# Fitting an antibody to a Saccharopolyspora ferredoxin

How does an antibody grip a surface that is partly oily and partly charged? This site on a ferredoxin from Saccharopolyspora mixes phenylalanine, valine and leucine with several acidic residues. Burying oily groups is generally favorable, but a carboxylate pulled out of water needs a new polar partner.

The target sequence is: MRVTIDVQKCVGAGQCVFAAGDVFDQDDADGTVRLLAGGHDAAVSAGHEEAVLEAARLCPSGAVTVTT

The starting antibody Fv is: VH: QVQLQESGPGLVKPSETLSLTCTVSGGSSSINKYPLGWIRQPPGKGLEWIGSIPRSRKTFYNPSLKSRVTISVDTSKNQFSLKMNSMTAADTAVYYCARGIRVRRGGRRVVLLDLFAYWGQGTLVTVSS VL: QSALTQPPSVSGAPGQRVAISCTGSSANIGGGGFVHWYQQLPRTAPKLLIYGNTYRASGVPDRFSGSQSGTSASLVITGLQPEDEADYFCQSLDIISLANVFGTGTKVTVL

Nothing here is measured in a lab: both the structures and the effect of each mutation are computed predictions. Antibody residues carry a VH or VL prefix, and those without one belong to the target. Numbering runs sequentially along each chain.

1. VH Arg108 rests against the target's Gly21 and Leu36, while VH Leu113 touches Ala13 and shares a backbone hydrogen bond with it. With proline in place of VH Arg108 and phenylalanine in place of VH Leu113, does the antibody bind more or less avidly? Apparently neither: predicted binding is about the same, so the starting design remains the baseline, our best so far. Proline meets Gly21 and Asp25, and phenylalanine keeps the Ala13 contacts, suggesting that neither original side chain is essential.

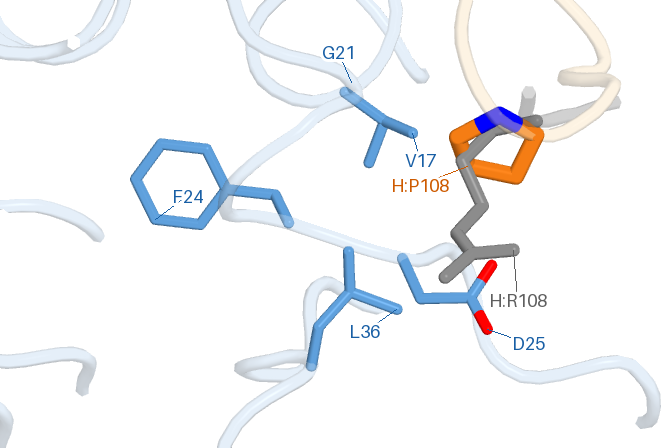
Proline (orange) in place of VH Arg108 (gray), with target residues including Gly21, Asp25 and Leu36 in blue. Each close-up shows one of several predicted models, with close polar atoms joined by dashes; some don't hold up in repeat predictions, and the text doesn't count them.

2. VL Phe34 sits among Gln15, Phe18, Ala19 and Leu58. Does binding rise with tyrosine in place of VL Phe34? Yes, it is predicted to rise, and this becomes the baseline. The ring keeps its neighbors and adds a hydrogen bond to Glu54. Tyrosine probably suits this spot because it covers an oily patch while offering a hydroxyl to the acid at its edge.

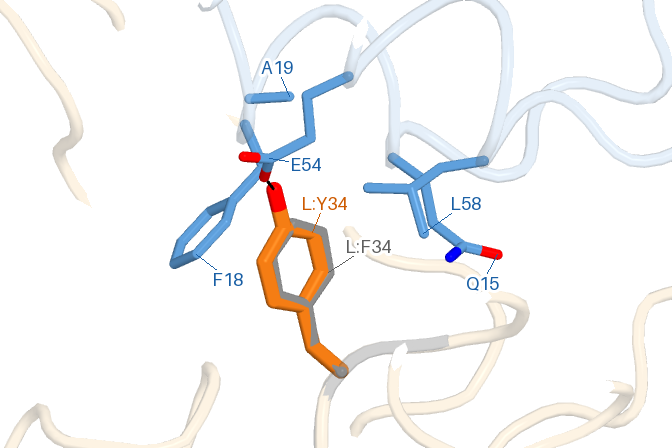
Tyrosine in place of VL Phe34, with target Gln15, Phe18, Ala19, Glu54 and Leu58.

3. VL Tyr34 now spans that patch, and VH Leu113 still meets Ala13. Does a variant with serine in place of VH Leu113 and lysine in place of VL Tyr34 outperform the baseline? No, it is predicted to underperform and is dropped. Serine preserves the Ala13 contacts. Lysine forms a salt bridge with Glu54 and touches Phe18, but loses Gln15, Ala19 and Leu58. A charge pair may not repay the lost ring, though serine could share the blame.

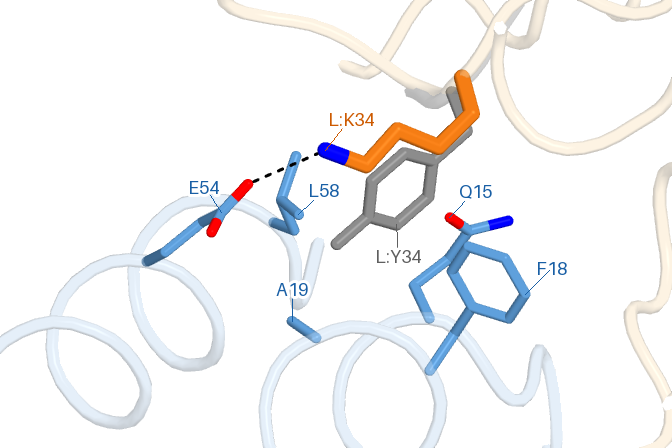
Lysine in place of VL Tyr34, with target Gln15, Phe18, Ala19, Glu54 and Leu58.

4. VH Ser56 shares a backbone hydrogen bond with Asp30. With threonine in place of VH Ser56, does the antibody hold on as well as before? Yes, about as well in the model, and the baseline stays. Threonine touches Val11 and bonds to its backbone, while VH Lys58 bonds to the backbones of Gln8 and Cys10. Lost packing elsewhere, at Phe18 and Pro60, may offset these gains.

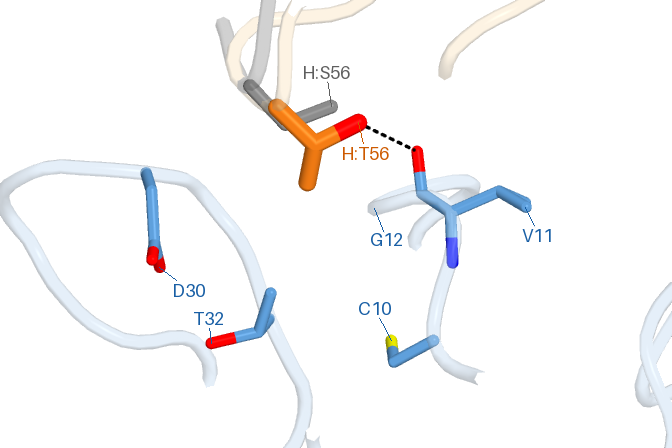
Threonine in place of VH Ser56, with target Cys10, Val11 and Asp30.

5. VL Gly33 grazes Gln15 and Leu58, and VL Gly52 grazes Phe18. Might tyrosine in place of VL Gly33 and aspartate in place of VL Gly52 make binding poorer? Yes, far poorer binding is expected, and both are discarded. The complex cannot be placed reliably, so there are no new contacts to interpret. Crowding, or a charge beside the Phe18 ring, is a possible cause.

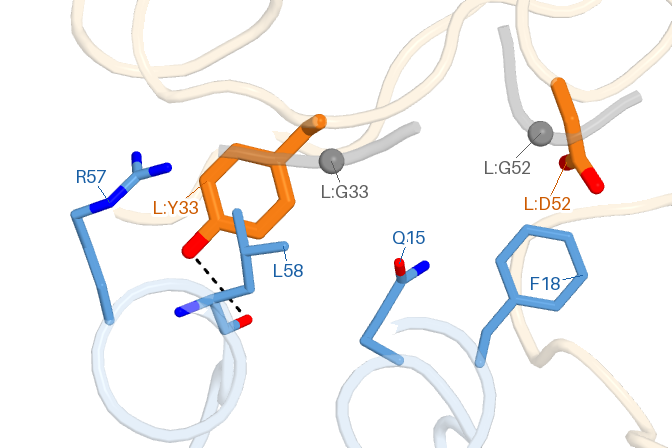
Tyrosine in place of VL Gly33 and aspartate in place of VL Gly52, with target Gln15, Phe18, Arg57 and Leu58.

6. VH Arg105 lies against Phe18 and bonds to its backbone, while VH Val110 nestles among Gly14, Val17 and Phe18. Assume glycine in place of VH Arg105 and tryptophan in place of VH Val110: is binding predicted to drop? Yes, it is, so the baseline stands. Glycine only brushes Phe18, and tryptophan finds no lasting contact. The large ring may not fit where valine does, but either mutation could cost packing around Phe18.

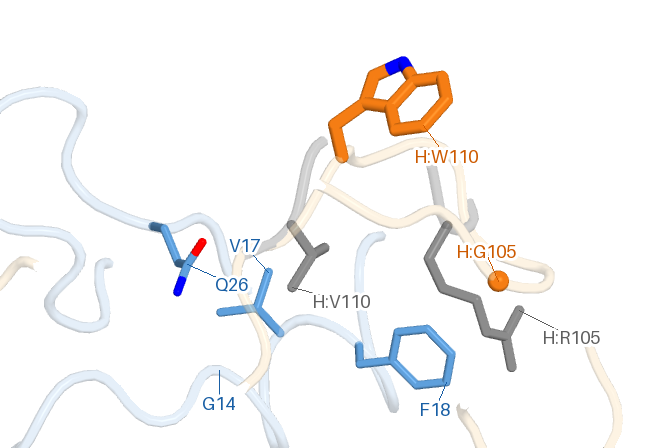
Tryptophan in place of VH Val110 and glycine in place of VH Arg105, with target Gly14, Val17, Phe18 and Gln26.

7. VH Arg108 contacts Gly21 and Leu36, and VL Gly52 lies just within reach of Phe18. With isoleucine in place of VH Arg108 and threonine in place of VL Gly52, does the antibody bind more or less avidly? Less avidly, the prediction suggests, and neither is kept. Isoleucine retains only Gly21. Threonine presses against Phe18, which loses VH Leu112 and VL Tyr51. Since step 1 tolerates losing the arginine, crowding by threonine is a plausible but unproven cause.

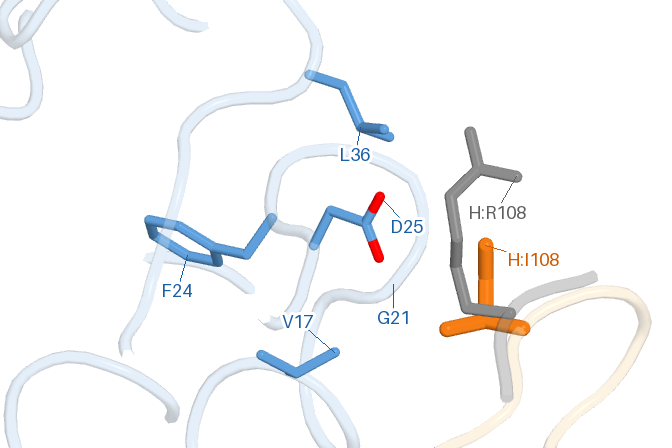
Isoleucine in place of VH Arg108, with target Gly21, Asp25 and Leu36.

8. VH Pro54 skims Val11, and VL Leu98 leans on Pro60. Does binding rise with aspartate in place of VH Pro54 and phenylalanine in place of VL Leu98? Yes, computed binding rises, and both join the baseline. Aspartate also only skims Val11, whereas phenylalanine settles against it, and VH Arg55 gains contact with Ala29. Better cover for the oily Val11 may help, although the two mutations cannot be separated.

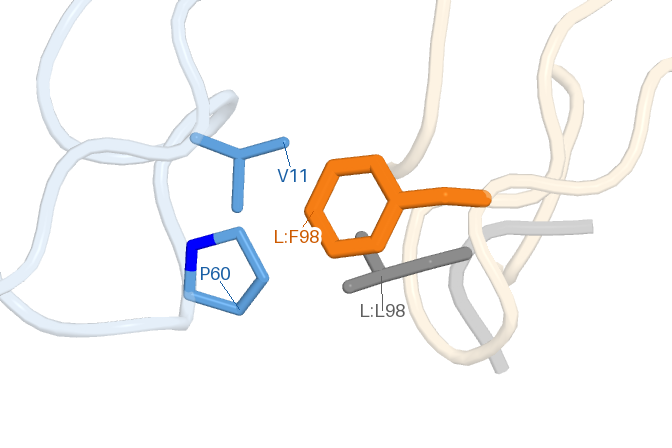
Phenylalanine in place of VL Leu98, with target Val11 and Pro60.

9. The backbone of VL Gly32 hydrogen-bonds to Gln15. Is it fair to say that tyrosine in place of VL Gly32 outperforms the baseline? No, it underperforms in the prediction and is set aside. Tyrosine lies against Arg57 and Leu58, but the Gln15 bond is gone. In this background, the new packing may not make up for disturbing the loop.

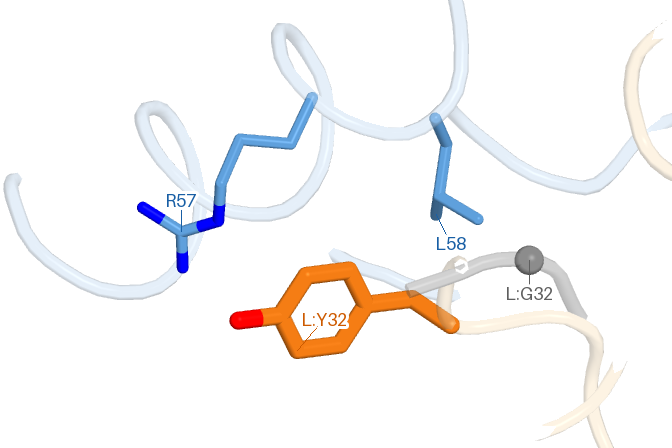
Tyrosine in place of VL Gly32, with the old antibody laid onto the new pose beside target Arg57 and Leu58.

10. VL Val35 has no consistent contact with the target. With isoleucine in place of VL Val35, does the antibody still hold on as well? Yes, and it is predicted to hold even better, making this the baseline. Isoleucine also stays off the target, while the bonds from VH Lys58 to Val11 and from VL Tyr34 to Glu54 disappear. The contacts do not explain the gain, which might come from packing inside the antibody.

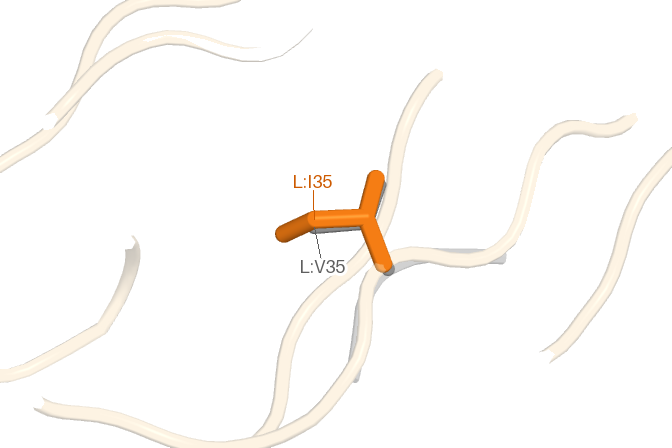
Isoleucine in place of VL Val35, with no target residue near enough to draw.

11. VL Tyr55 rests against Phe18. Might histidine in place of VL Tyr55 be expected to weaken binding? No, predicted binding is similar, and the baseline keeps tyrosine. Histidine also meets Phe18, and the bond from VL Tyr34 to Glu54 returns. Either flat ring seems able to do this job.

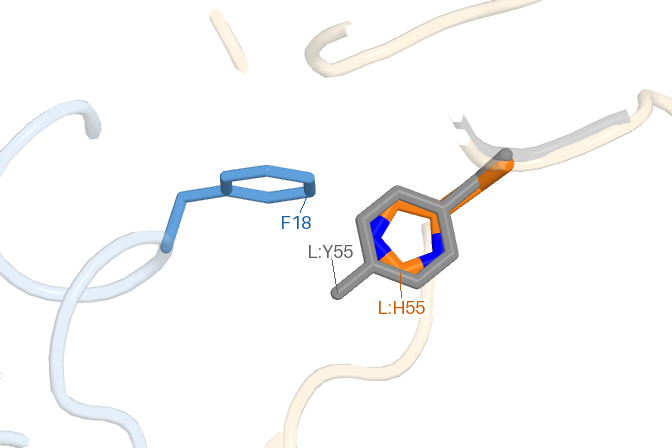
Histidine in place of VL Tyr55, with target Phe18.

12. VH Ser56 now only brushes Asp30, and VH Gly107 skirts Gly21 and Asp22. Given methionine in place of VH Ser56 and tyrosine in place of VH Gly107, is binding predicted to drop? No, it is predicted to stay level, and neither is adopted. Methionine lies along Asp30, while tyrosine finds no stable partner. An oily side chain probably gains little beside an acid.

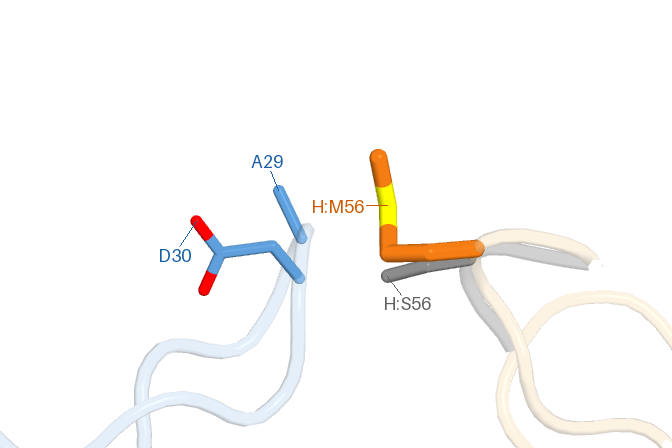
Methionine in place of VH Ser56, with target Ala29 and Asp30.

13. VH Arg55 bonds to the backbone of Asp28 and stretches along Ala29, Asp30 and Gly31. With tyrosine in place of VH Arg55, is binding more or less avid? Less avid, according to the model, so arginine stays. Tyrosine keeps Asp30 and Gly31 but loses Ala29 and the hydrogen bond. This acidic loop likely prefers a flexible, positively charged hydrogen-bond donor.

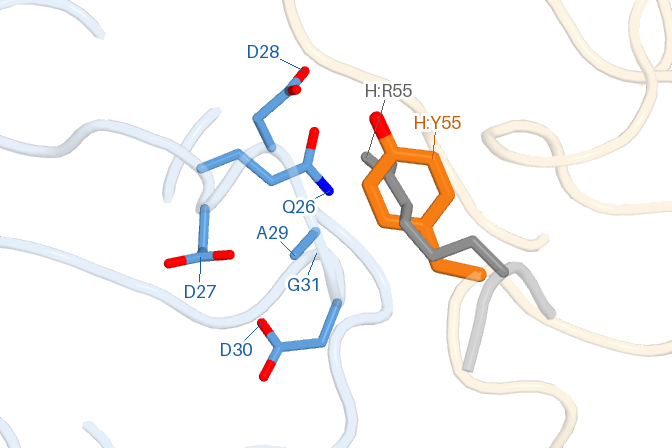
Tyrosine in place of VH Arg55, with the target stretch from Gln26 to Gly31.

14. Through their backbones, VH Val111 bonds to Gln26 and VL Gly32 now bonds to Arg57. Does binding rise with histidine in place of VH Val111 and aspartate in place of VL Gly32? No, predicted binding falls sharply, and both are rejected. Histidine keeps the Gln26 bond, but aspartate merely grazes Arg57 and Leu58, and VH Lys33 loses its salt bridge with Asp28. Extra negative charge may be unwelcome here, though histidine could also be responsible.

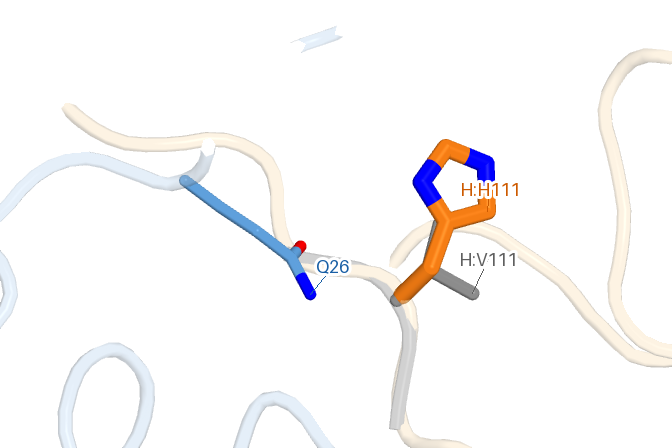
Histidine in place of VH Val111, with target Gln26.

15. VH Gly106 makes glancing contact with Asp22. Does a variant with tyrosine in place of VH Gly106 outperform the baseline? No, it is expected to underperform, so glycine remains. Tyrosine reaches Gly21, and VH Arg108 gains a bond to that residue's backbone. These added contacts do not explain the loss; the loop may need glycine's flexibility.

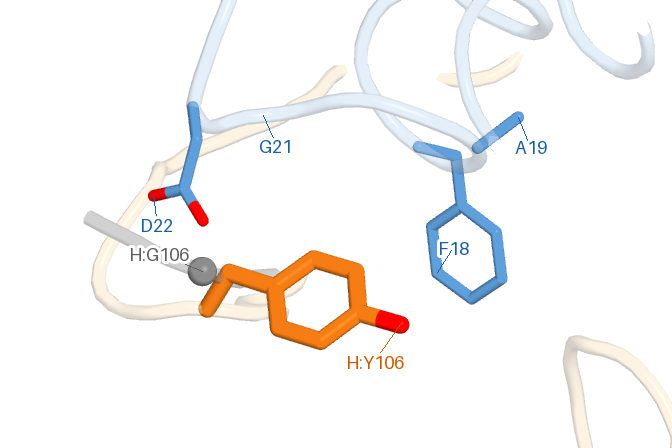
Tyrosine in place of VH Gly106, with target Phe18, Ala19, Gly21 and Asp22.

16. VH Arg109 has no lasting target contact, and the backbone of VL Gly32 bonds to Arg57. With proline in place of VH Arg109 and tyrosine in place of VL Gly32, does the antibody hold on as well as before? Yes, and even better in the prediction, so both enter the baseline. Proline just brushes Val17, and tyrosine skims Arg57 and Leu58. Elsewhere, VH Arg55 bonds to Gln26, VH Arg105 forms a salt bridge with Glu54, and VH Arg108 pairs backbones with Gly21. Proline may help shape its loop. The same tyrosine alone fares worse in step 9, but the baseline has since changed and proline is never tested alone, so the credit stays with the pair.

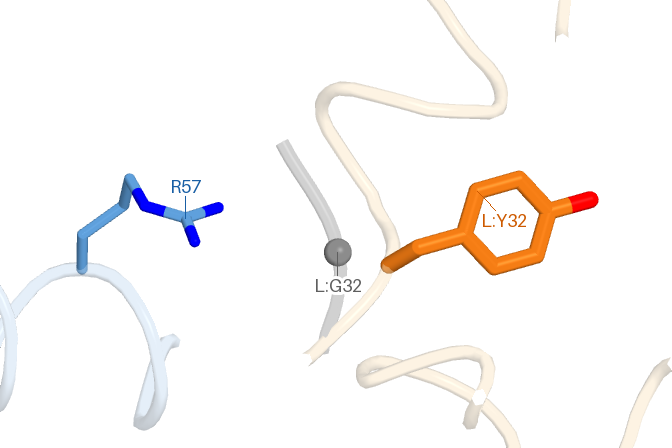
Tyrosine in place of VL Gly32, with target Arg57.

17. In this baseline, VH Ser56 bonds to the backbone of Asp30. Assume methionine in place of VH Ser56: is binding predicted to drop? No, modelled binding stays level, and serine is retained. Methionine rests on Asp30, and VH Arg102 gains a salt bridge with Asp28, while VH Arg55 loses Gln26 and VH Arg105 loses Glu54. Together with steps 4 and 12, this suggests a tolerant position.

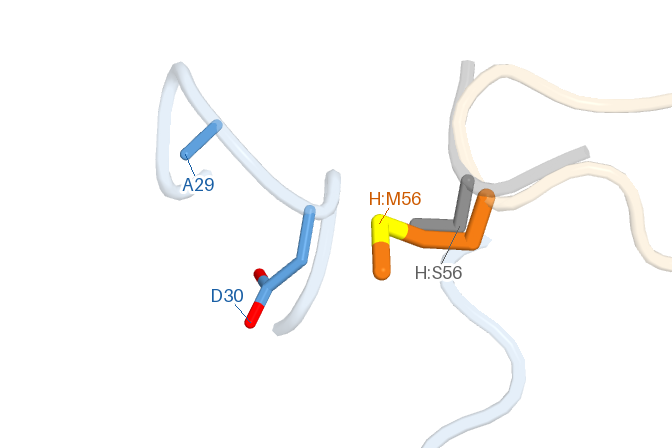
Methionine in place of VH Ser56, with target Ala29 and Asp30.

18. VH Leu113 touches Ala13 and pairs with its backbone, while the framework residue VL Tyr51 leans on Phe18. Might phenylalanine in place of VH Leu113 and lysine in place of VL Tyr51 make binding poorer? Yes, poorer binding is expected, and the baseline is unchanged. Phenylalanine preserves the Ala13 contacts, but lysine lets go of Phe18. Because step 1 tolerates the same phenylalanine, the missing tyrosine ring is the likelier cause.

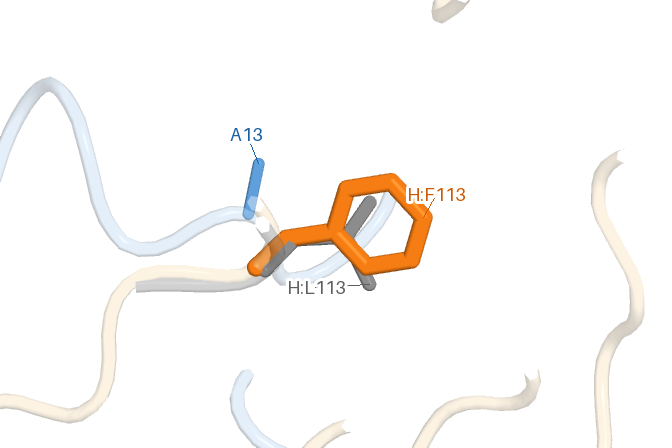
Phenylalanine in place of VH Leu113, with target Ala13.

The best design is the one from step 16, which has a confidently modelled interface and is predicted to bind far better than the start. It carries VH Asp54 and VH Pro109, together with VL Tyr32, VL Tyr34, VL Ile35 and VL Phe98.

Its sequence is: VH: QVQLQESGPGLVKPSETLSLTCTVSGGSSSINKYPLGWIRQPPGKGLEWIGSIDRSRKTFYNPSLKSRVTISVDTSKNQFSLKMNSMTAADTAVYYCARGIRVRRGGRPVVLLDLFAYWGQGTLVTVSS VL: QSALTQPPSVSGAPGQRVAISCTGSSANIGGYGYIHWYQQLPRTAPKLLIYGNTYRASGVPDRFSGSQSGTSASLVITGLQPEDEADYFCQSLDIISFANVFGTGTKVTVL

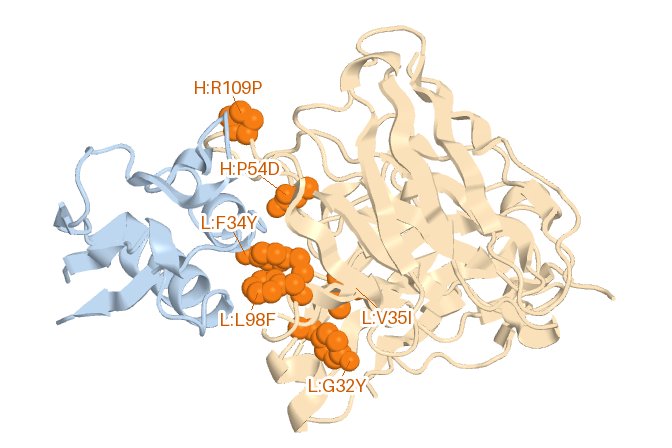
The final complex, with the target in pale blue, the antibody in pale orange and side chains that differ from the start as orange spheres.

So what does this target want? The predictions favor aromatic and aliphatic cover around Phe18, supplied by VH Val103, VH Val110, VH Leu112, VL Tyr34, VL Tyr51 and VL Tyr55. VL Tyr34 pairs that cover with a hydroxyl for Glu54. A second oily patch takes rings at Val11, from VH Phe60 and VL Phe98, and branched side chains at Pro60, from VL Ile95 and VL Ile96.

For the acidic regions, the predictions favor long, positive side chains: VH Arg55 along the loop from Gln26 to Gly31, VH Lys33 at Asp28, and VH Arg105 at Glu54. VH Val111 and VH Leu113 add backbone hydrogen bonds that survive the substitutions tried.

The predictions argue against trading the rings around Phe18 for lysine, or putting tyrosine in place of VH Arg55 or VH Gly106. Paired mutations also suggest caution with bulk at VH Val110 or VL Gly52, and both of the steepest predicted losses include a new aspartate in a VL loop. Above all, they favor preserving the packing around Phe18, since an extra contact elsewhere does not reliably improve a design.